# Fitting an antibody to a bacterial ATPase

This site on a bacterial ATPase mixes nonpolar side chains with charged groups and exposed backbone. A binder has to cover the greasy parts without depriving the polar ones of hydrogen-bond partners. Here the binder is an antibody Fv.

Target, possibly a single domain: MKQTTWSDEGYTLHHYRDKDQDEVDIVVEDEHGALVGIEVKASATVHANDFKGMRKLLDTCGDDLKLGIVMYDGTKVVPFGDRLFAAPMSCLWV

Starting design: VH: EVQLVESGGGLVQPGGSLRLSCAASGFTSSNLLIHWVRQAPGKGLEWVAYIGTVIDQTSYADSVKGRFTISADTSKNTAYLQMNSLRAEDTAVYYCARLPETYSSDYPYGFKYWGQGTLVTVSS VL: DIQMTQSPSSLSASVGDRVTITCRASQSIGDDLAWYQQKPGKAPKLLIYSASSLASGVPSRFSGSRSGTDFTLTISSLQPEDFATYYCQQNLGGSEVTFGQGTKVEIK

Modelled complex:
């Protein structure tokens, strides 16, 4: 498992990739150790398999991973689990 | 461990209103993740609406948009379906359903949890 | 909007028969398909997720497969308790959830 880490104003950014090349683009960590995983997909649709890296991160981090999001080119938030969602790219411009 | 219980069904006239409740228990997640699915007598399953409470998102089938509103009270672990401008074709058993809480690389993407349903009859 | 066309609408078979039920998606959905069993007066029960994965506690005589946009539920040796109606469901992200029309399986 490899991480690249840098910090800004109470948040730390990581990159996650396991031995099988499943990855999460960005992992945001707050000052309390809570994690949010973020992937970006250039598509109007998201398949369950697009969360493979997020699920491996969940297996590793457990309750510390509070939210996993695949940002996509669609219009709806779609659940893929309790803490796993596909969300529109437009959510970045709130 | 996990339980979903629907309530609030009954007989209502066309054009009337009714509110259904889905009480969830046995879940450790703060996200309700409640779907409503209905089944007209002798017919198949039809997805109706969804609410998630972590991101505060709702979604509706085209057949109910503008007439039904889904909401939640997270302090009661309960989702609500407010049904307005009811029509005869809304007559159905209404189920609430949910994805499982399991966190693993082999997550069962499907409605593992269902309530037993509540009957709504829209008739003169 | 994704339509799921399920066939046949009903069938009758004997205990021990191999039964197949098909479901066709109107567009590509990958493996994002589930199968449910529903007995009269009961809520549906999840059988298969991700096109071919067996849900916990489901007998191994049930299996699912995909070829393109065509999906198949197979019961390898029909048992008396398999009398039920079966539904496919697409759950592709970004699309509304939709169910097939259902297949009623009757045992002679």
């Amino acid at each position: 498992m490899k991480q690249t880490t840098w910090s800004d104003e109470g948040y730390t950014l990581h990159h996650y990739r396991d031995k099988d090349q499943d990855e999460v683009d960005i992992v945001v960590e707050d000052e309390h150790g809570a994690l949010v995983g973020i992937e970006v997909k250039a598509s109007a649709t998201v398949h369950a398999n697009d969360f493979k890296g997020m699920r491996k991160l969940l297996d590793t981090c457990g309750d510390d991973l509070k939210l996993g999001i695949v940002m996509y080119d669609g219009t709806k938030v779609v659940p893929f689990g309790d803490r796993l969602f596909a969300a529109p790219m437009s959510c970045l411009w709130v | 461990e996990v339980q979903l219980v629907e309530s609030g069904g009954g007989l209502v006239q066309p054009g009337g209103s009714l509110r259904l409740s889905c009480a969830a228990s046995g879940f450790t997640s703060s996200n309700l993740l409640i779907h409503w699915v209905r089944q007209a007598p002798g017919k198949g399953l039809e997805w109706v609406a969804y609410i998630g409470t972590v991101i505060d998102q709702t979604s509706y089938a085209d057949s109910v948009k503008g007439r039904f509103t889904i909401s939640a009270d997270t302090s009661k672990n309960t989702a609500y379906l407010q049904m307005n401008s009811l029509r005869a074709e809304d007559t159905a058993v209404y189920y609430c359903a949910r994805l499982p809480e399991t966190y693993s690389s082999d997550y069962p993407y499907g409605f593992k949890y269902w309530g037993q349903g509540t009957l709504v009859t829209v008739s003169s | 909007d994704i339509q799921m066309t399920q066939s046949p609408s009903s069938l009758s078979a004997s205990v021990g028969d191999r039964v197949t039920i098909t479901c066709r998606a109107s567009q590509s959905i990958g493996d994002d398909l589930a199968w449910y069993q529903q007995k009269p007066g009961k809520a549906p029960k999840l059988l298969i997720y991700s096109a071919s994965s067996l849900a916990s506690g489901v007998p191994s005589r049930f299996s699912g497969s995909r070829s393109g946009t065509d999906f198949t539920l197979t019961i390898s040796s029909l048992q008396p308790e398999d009398f039920a109606t079966y539904y496919c469901q697409q759950n592709l992200g970004g699309s509304e959830v939709t169910f097939g029309q259902g297949t009623k399986v009757e045992i002679k």

All structures and outcomes come from computational prediction, and none has been tested experimentally. Binder residues are marked HC (heavy chain) or LC (light chain), and unmarked residues belong to the target. Numbering is sequential along each chain. Each mutant is made from and compared with the reference, the best design so far.

## LC Leu92 to Tyr

Problem: LC Leu92, in CDR-L3, rests against target Thr45 and His47. What does tyrosine do here?

Solution: Predicted affinity is lower. The mutant cannot be placed reliably, so its contacts offer no explanation, though the ring may be too bulky.

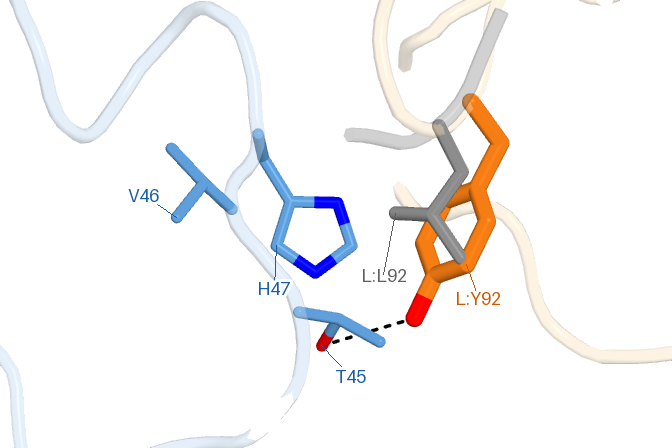
LC Leu92 to Tyr beside Thr45, Val46 and His47, with the old side chain gray, the new one orange and target residues blue. The close-ups each come from a single predicted structure, whose polar contacts are dashed; some don't hold up in repeat predictions, and the text doesn't count them.

## HC Leu99 to Thr

Problem: HC Leu99, in CDR-H3, grazes Phe80 and Gly81. How does the smaller, polar threonine compare?

Solution: Predicted binding is essentially unchanged, and leucine stays. Threonine makes no lasting contact, and CDR-H1 loses some contacts with Pro79 and Asp82. Leucine probably contributes little directly.

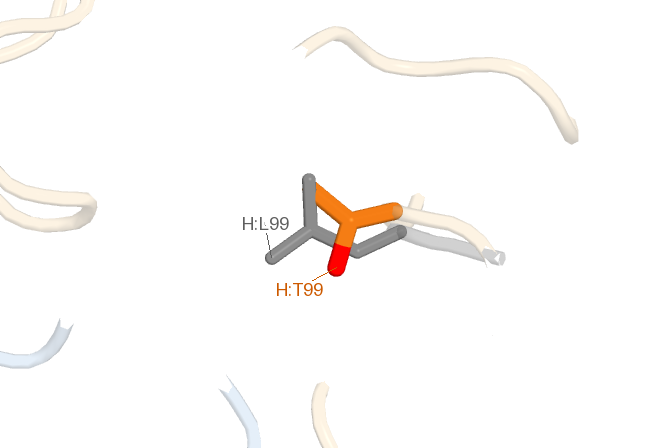
HC Leu99 to Thr, with the old binder overlaid on the new pose and no target residue near enough to draw.

## HC Gly52 to Leu

Problem: HC Gly52, in CDR-H2, has no consistent target contact. What happens when it becomes leucine?

Solution: Predicted affinity is much higher, and this mutant becomes the reference. Leucine lies against Pro79, Asp82 and Phe85, probably filling a gap with nonpolar surface. HC Val54 also reaches Leu67, HC Tyr103 hydrogen-bonds to Asp63, and the CDR-H1 contacts with Asp82 rearrange.

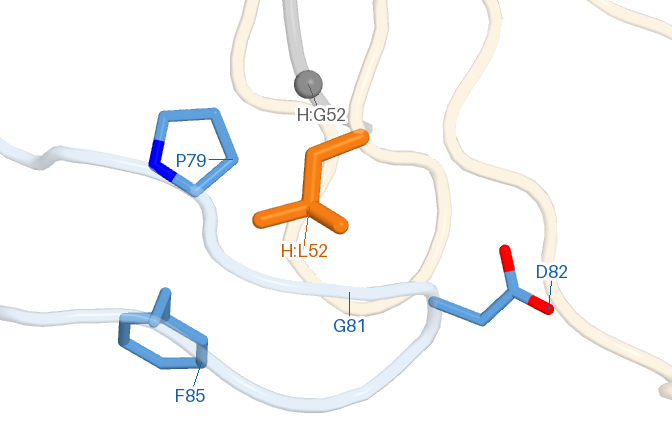
HC Gly52 to Leu, with Pro79, Gly81, Asp82 and Phe85.

## HC Ile55 to Asp

Problem: HC Ile55, in CDR-H2, leans on Phe85. How does a carboxylate fare in its place?

Solution: Predicted binding is reduced. The pose shifts, aspartate meets Val77 instead, and HC Tyr50 leaves Pro79. Despite new hydrogen bonds elsewhere, a charge seems a poor replacement for hydrocarbon beside Phe85.

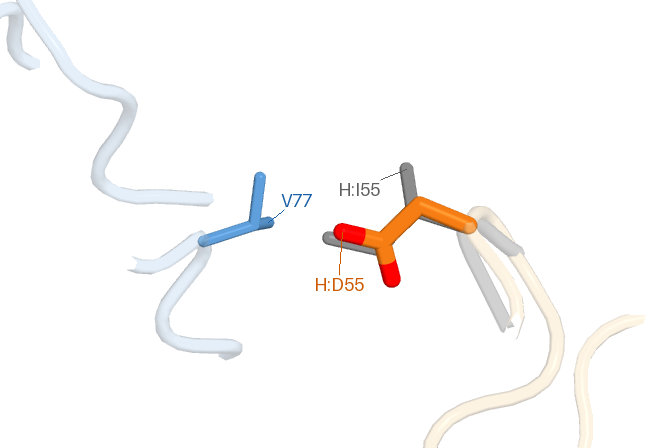
HC Ile55 to Asp near Val77, with the old binder overlaid on the new pose.

## LC Ser95 to Ala

Problem: LC Ser95, in CDR-L3, brushes Lys76. Does removing its hydroxyl with alanine matter?

Solution: Predicted affinity is about the same, so serine remains. Alanine has no stable contact. Elsewhere, CDR-H3 gains contact with Leu84 and loses hydrogen bonds to Asp59. The hydroxyl appears dispensable.

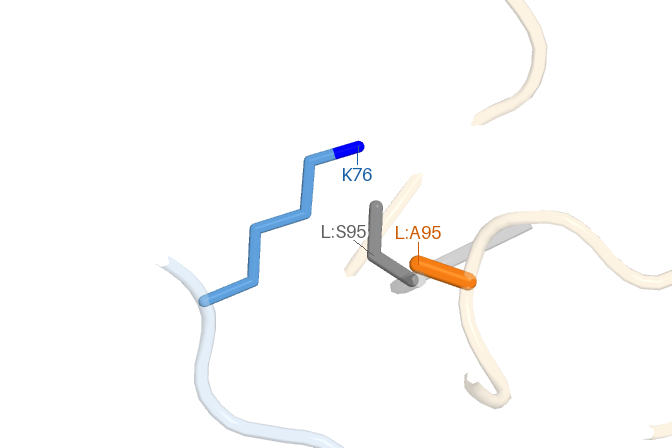
LC Ser95 to Ala, with Lys76.

## LC Leu92 to Ser

Problem: In the current reference, LC Leu92 touches His47. What follows from substituting serine?

Solution: Predicted binding is roughly unchanged, and leucine is kept. Serine hydrogen-bonds to His47, which may compensate for the lost packing, since histidine offers both a flat face and polar nitrogens.

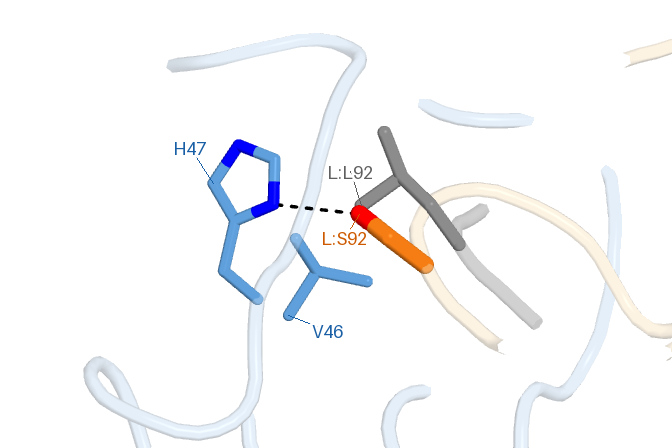
LC Leu92 to Ser, with Val46 and His47.

## LC Gly94 to Leu

Problem: LC Gly94, in CDR-L3, only skims Lys76 and Val78. What does leucine change?

Solution: Predicted binding is improved, giving a new reference. Leucine settles against Pro79 and Phe80, and its backbone hydrogen-bonds to that of Pro79. Nonpolar burial and backbone pairing plausibly explain the gain, although hydrogen bonds also change elsewhere, with HC Gln57 gaining one to Val77.

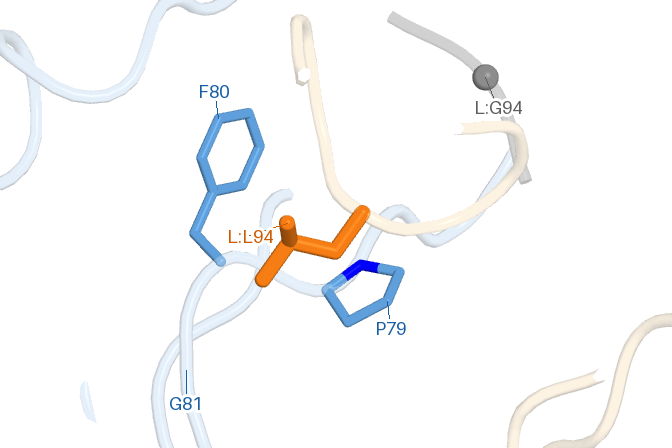
LC Gly94 to Leu near Pro79, Phe80 and Gly81, with the old binder overlaid on the new pose.

## HC Gln57 to Asn and HC Tyr103 to Thr

Problem: HC Gln57, in CDR-H2, touches Val77 and hydrogen-bonds to its backbone. HC Tyr103, in CDR-H3, contacts Leu58, Gly62 and Arg83 and hydrogen-bonds to Asp63 and Arg83. What if they shrink to asparagine and threonine?

Solution: Predicted affinity is higher, and both substitutions enter the reference. Asparagine still touches Val77, without the hydrogen bond, while threonine hardly reaches tyrosine's former partners. Neighbouring HC Thr102 now contacts and hydrogen-bonds to Arg83, and LC Ser95 meets Val78. Removing the ring may let CDR-H3 settle differently, but neither substitution can be credited alone.

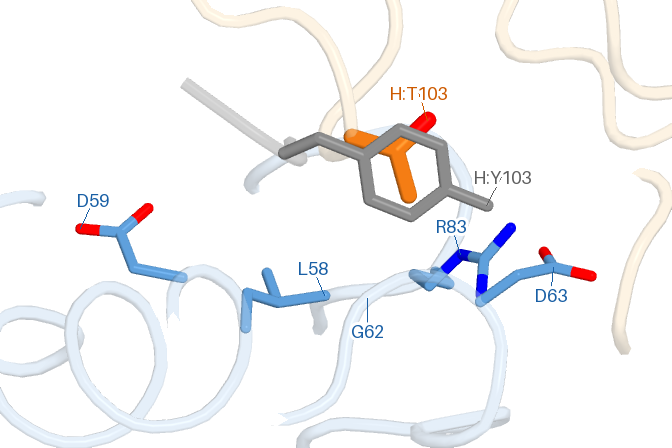
HC Tyr103 to Thr, with Leu58, Asp59, Gly62, Asp63 and Arg83.

## HC Tyr50 to Arg and LC Gly30 to Ala

Problem: HC Tyr50, in CDR-H2, sits against Pro79, while LC Gly30, in CDR-L1, grazes His47. How do arginine and alanine fare together?

Solution: Predicted binding is sharply reduced. Arginine retains the Pro79 contact and hydrogen-bonds to the Val77 backbone, and alanine touches His47. However, HC Asn31 and HC Thr102 lose packing against Asp82, and the latter loses its hydrogen bond to Arg83. Putting a charge where a ring covers proline may be costly, but this mutant cannot separate the substitutions.

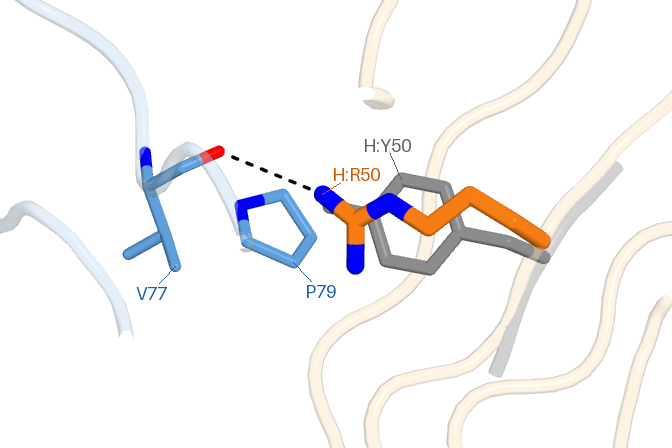
HC Tyr50 to Arg, with Val77 and Pro79.

## HC Tyr109 to Leu

Problem: HC Tyr109, in CDR-H3, contacts Ala48 and Phe80. How does leucine compare?

Solution: Predicted affinity is lower. Leucine reaches the same partners, but LC Leu94 loses Phe80, LC Leu92 loses Thr45, and HC Thr102 no longer packs against Arg83. The broad ring may support the surrounding interface.

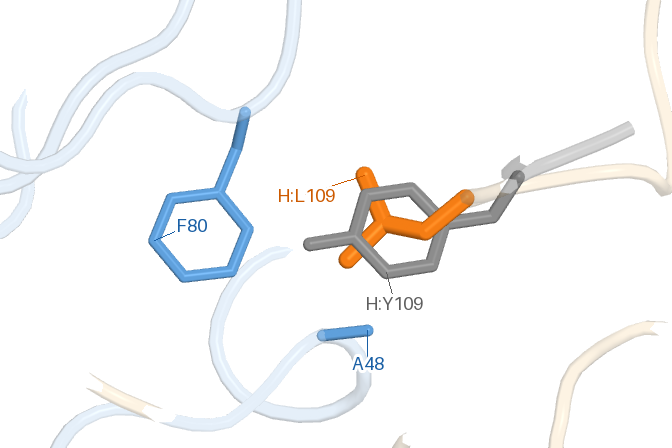
HC Tyr109 to Leu, with Ala48 and Phe80.

## HC Asn57 to Val

Problem: HC Asn57 lies against nonpolar Val77. What is the effect of making it valine too?

Solution: Predicted affinity is far lower. The Val77 contact persists, while HC Asn31 and HC Thr102 lose contacts around Asp82 and Arg83. Local packing does not explain the drop. Valine's branching, or the missing amide, may disturb the loop.

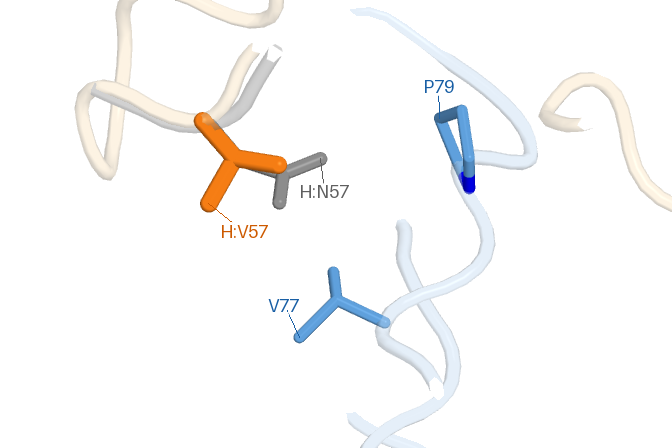
HC Asn57 to Val, with Val77 and Pro79.

## LC Gly93 to Gln

Problem: LC Gly93, in CDR-L3, lightly touches Val46, Val78, Pro79 and Phe80. What does glutamine bring?

Solution: Predicted binding is reduced. Glutamine merely brushes Val78, and adjacent LC Leu94 loses its Pro79 hydrogen bond and its Phe80 contact. Glycine probably permits the backbone shape that positions this leucine.

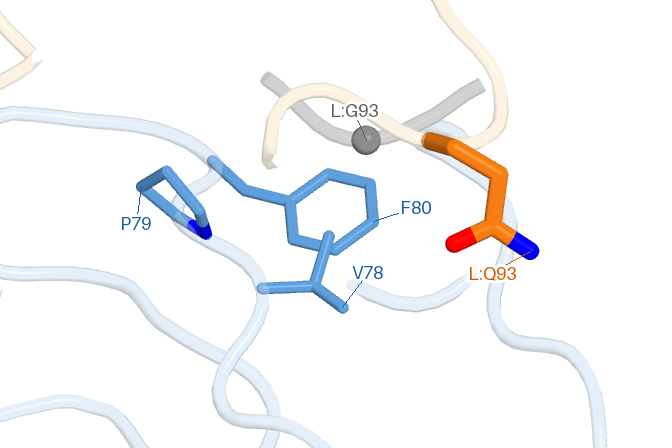
LC Gly93 to Gln, with Val78, Pro79 and Phe80.

## LC Gly30 to Lys

Problem: LC Gly30 makes only glancing contact with His47. How does a long, positive lysine behave?

Solution: The mutant has lower predicted affinity. Lysine rests on His47, and LC Asp32 trades its hydrogen bond to the Ala48 backbone for one to His47. HC Tyr109 loses Phe80, and LC Leu92 loses Thr45. The added bulk or charge may displace these neighbours.

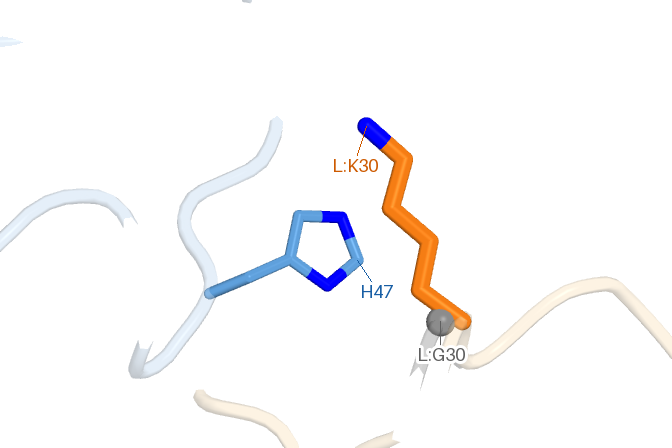
LC Gly30 to Lys, with His47.

## LC Ser95 to Thr

Problem: LC Ser95 now contacts Val78. Does threonine's extra methyl make a difference?

Solution: Predicted binding is effectively unchanged, and the reference stands. Threonine contacts Val78 as serine does, suggesting that this position tolerates various small residues.

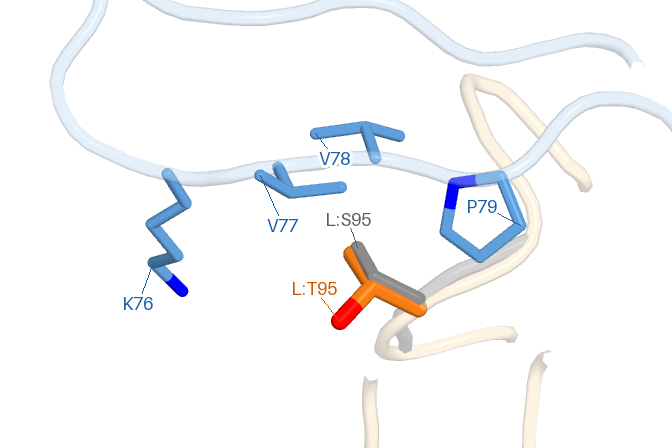
LC Ser95 to Thr, with Lys76, Val77, Val78 and Pro79.

## HC Tyr50 to Lys

Problem: HC Tyr50 rests on Pro79. What happens with lysine as the only substitution?

Solution: Predicted binding is greatly reduced. Lysine still touches Pro79, but the pose moves, and LC Leu94 loses its backbone hydrogen bond and its packing against Pro79 and Phe80. Together with the arginine mutant, this suggests that a flexible cation cannot replace the ring.

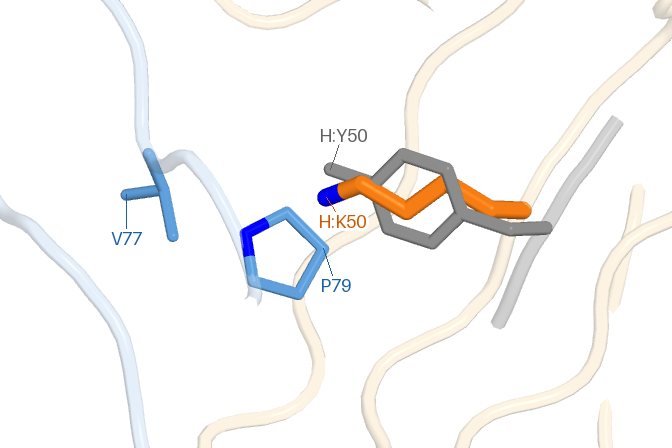
HC Tyr50 to Lys, with Val77 and Pro79.

## What the target wants

The best design carries HC Gly52 to Leu, HC Gln57 to Asn, HC Tyr103 to Thr and LC Gly94 to Leu. Its predicted affinity is far higher than the starting design's, and its interface is modelled with confidence.

Final design: VH: EVQLVESGGGLVQPGGSLRLSCAASGFTSSNLLIHWVRQAPGKGLEWVAYILTVIDNTSYADSVKGRFTISADTSKNTAYLQMNSLRAEDTAVYYCARLPETTSSDYPYGFKYWGQGTLVTVSS VL: DIQMTQSPSSLSASVGDRVTITCRASQSIGDDLAWYQQKPGKAPKLLIYSASSLASGVPSRFSGSRSGTDFTLTISSLQPEDFATYYCQQNLGLSEVTFGQGTKVEIK

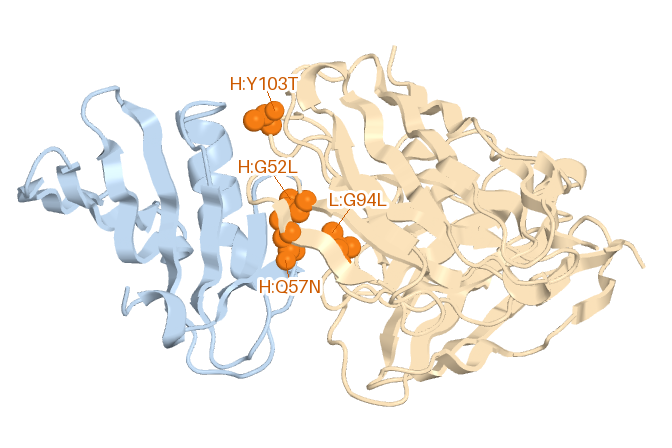
The final complex, with the target pale blue, the binder pale orange and the substituted side chains as orange spheres.

The predictions favor nonpolar cover over Pro79, Phe80 and Phe85, supplied by HC Leu52, HC Ile55 and LC Leu94 and by the rings of HC Tyr50 and HC Tyr109. Polar partners surround this core in the model, though they are not themselves varied. HC Arg98 forms a salt bridge with Asp82, as LC Glu96 does with Lys76, and HC Thr102 hydrogen-bonds to Asp82 and Arg83.

The predictions also favor HC Asn57 paired with HC Thr103, and retaining LC Gly30 and LC Gly93. LC position 95 accepts small residues, and LC position 92 accepts leucine or serine more readily than tyrosine. They argue against positive charge at HC position 50, aspartate at HC position 55 and valine at HC position 57. Replacing a glycine is favored where the new side chain reaches nonpolar target surface and leaves the neighbouring core contacts in place.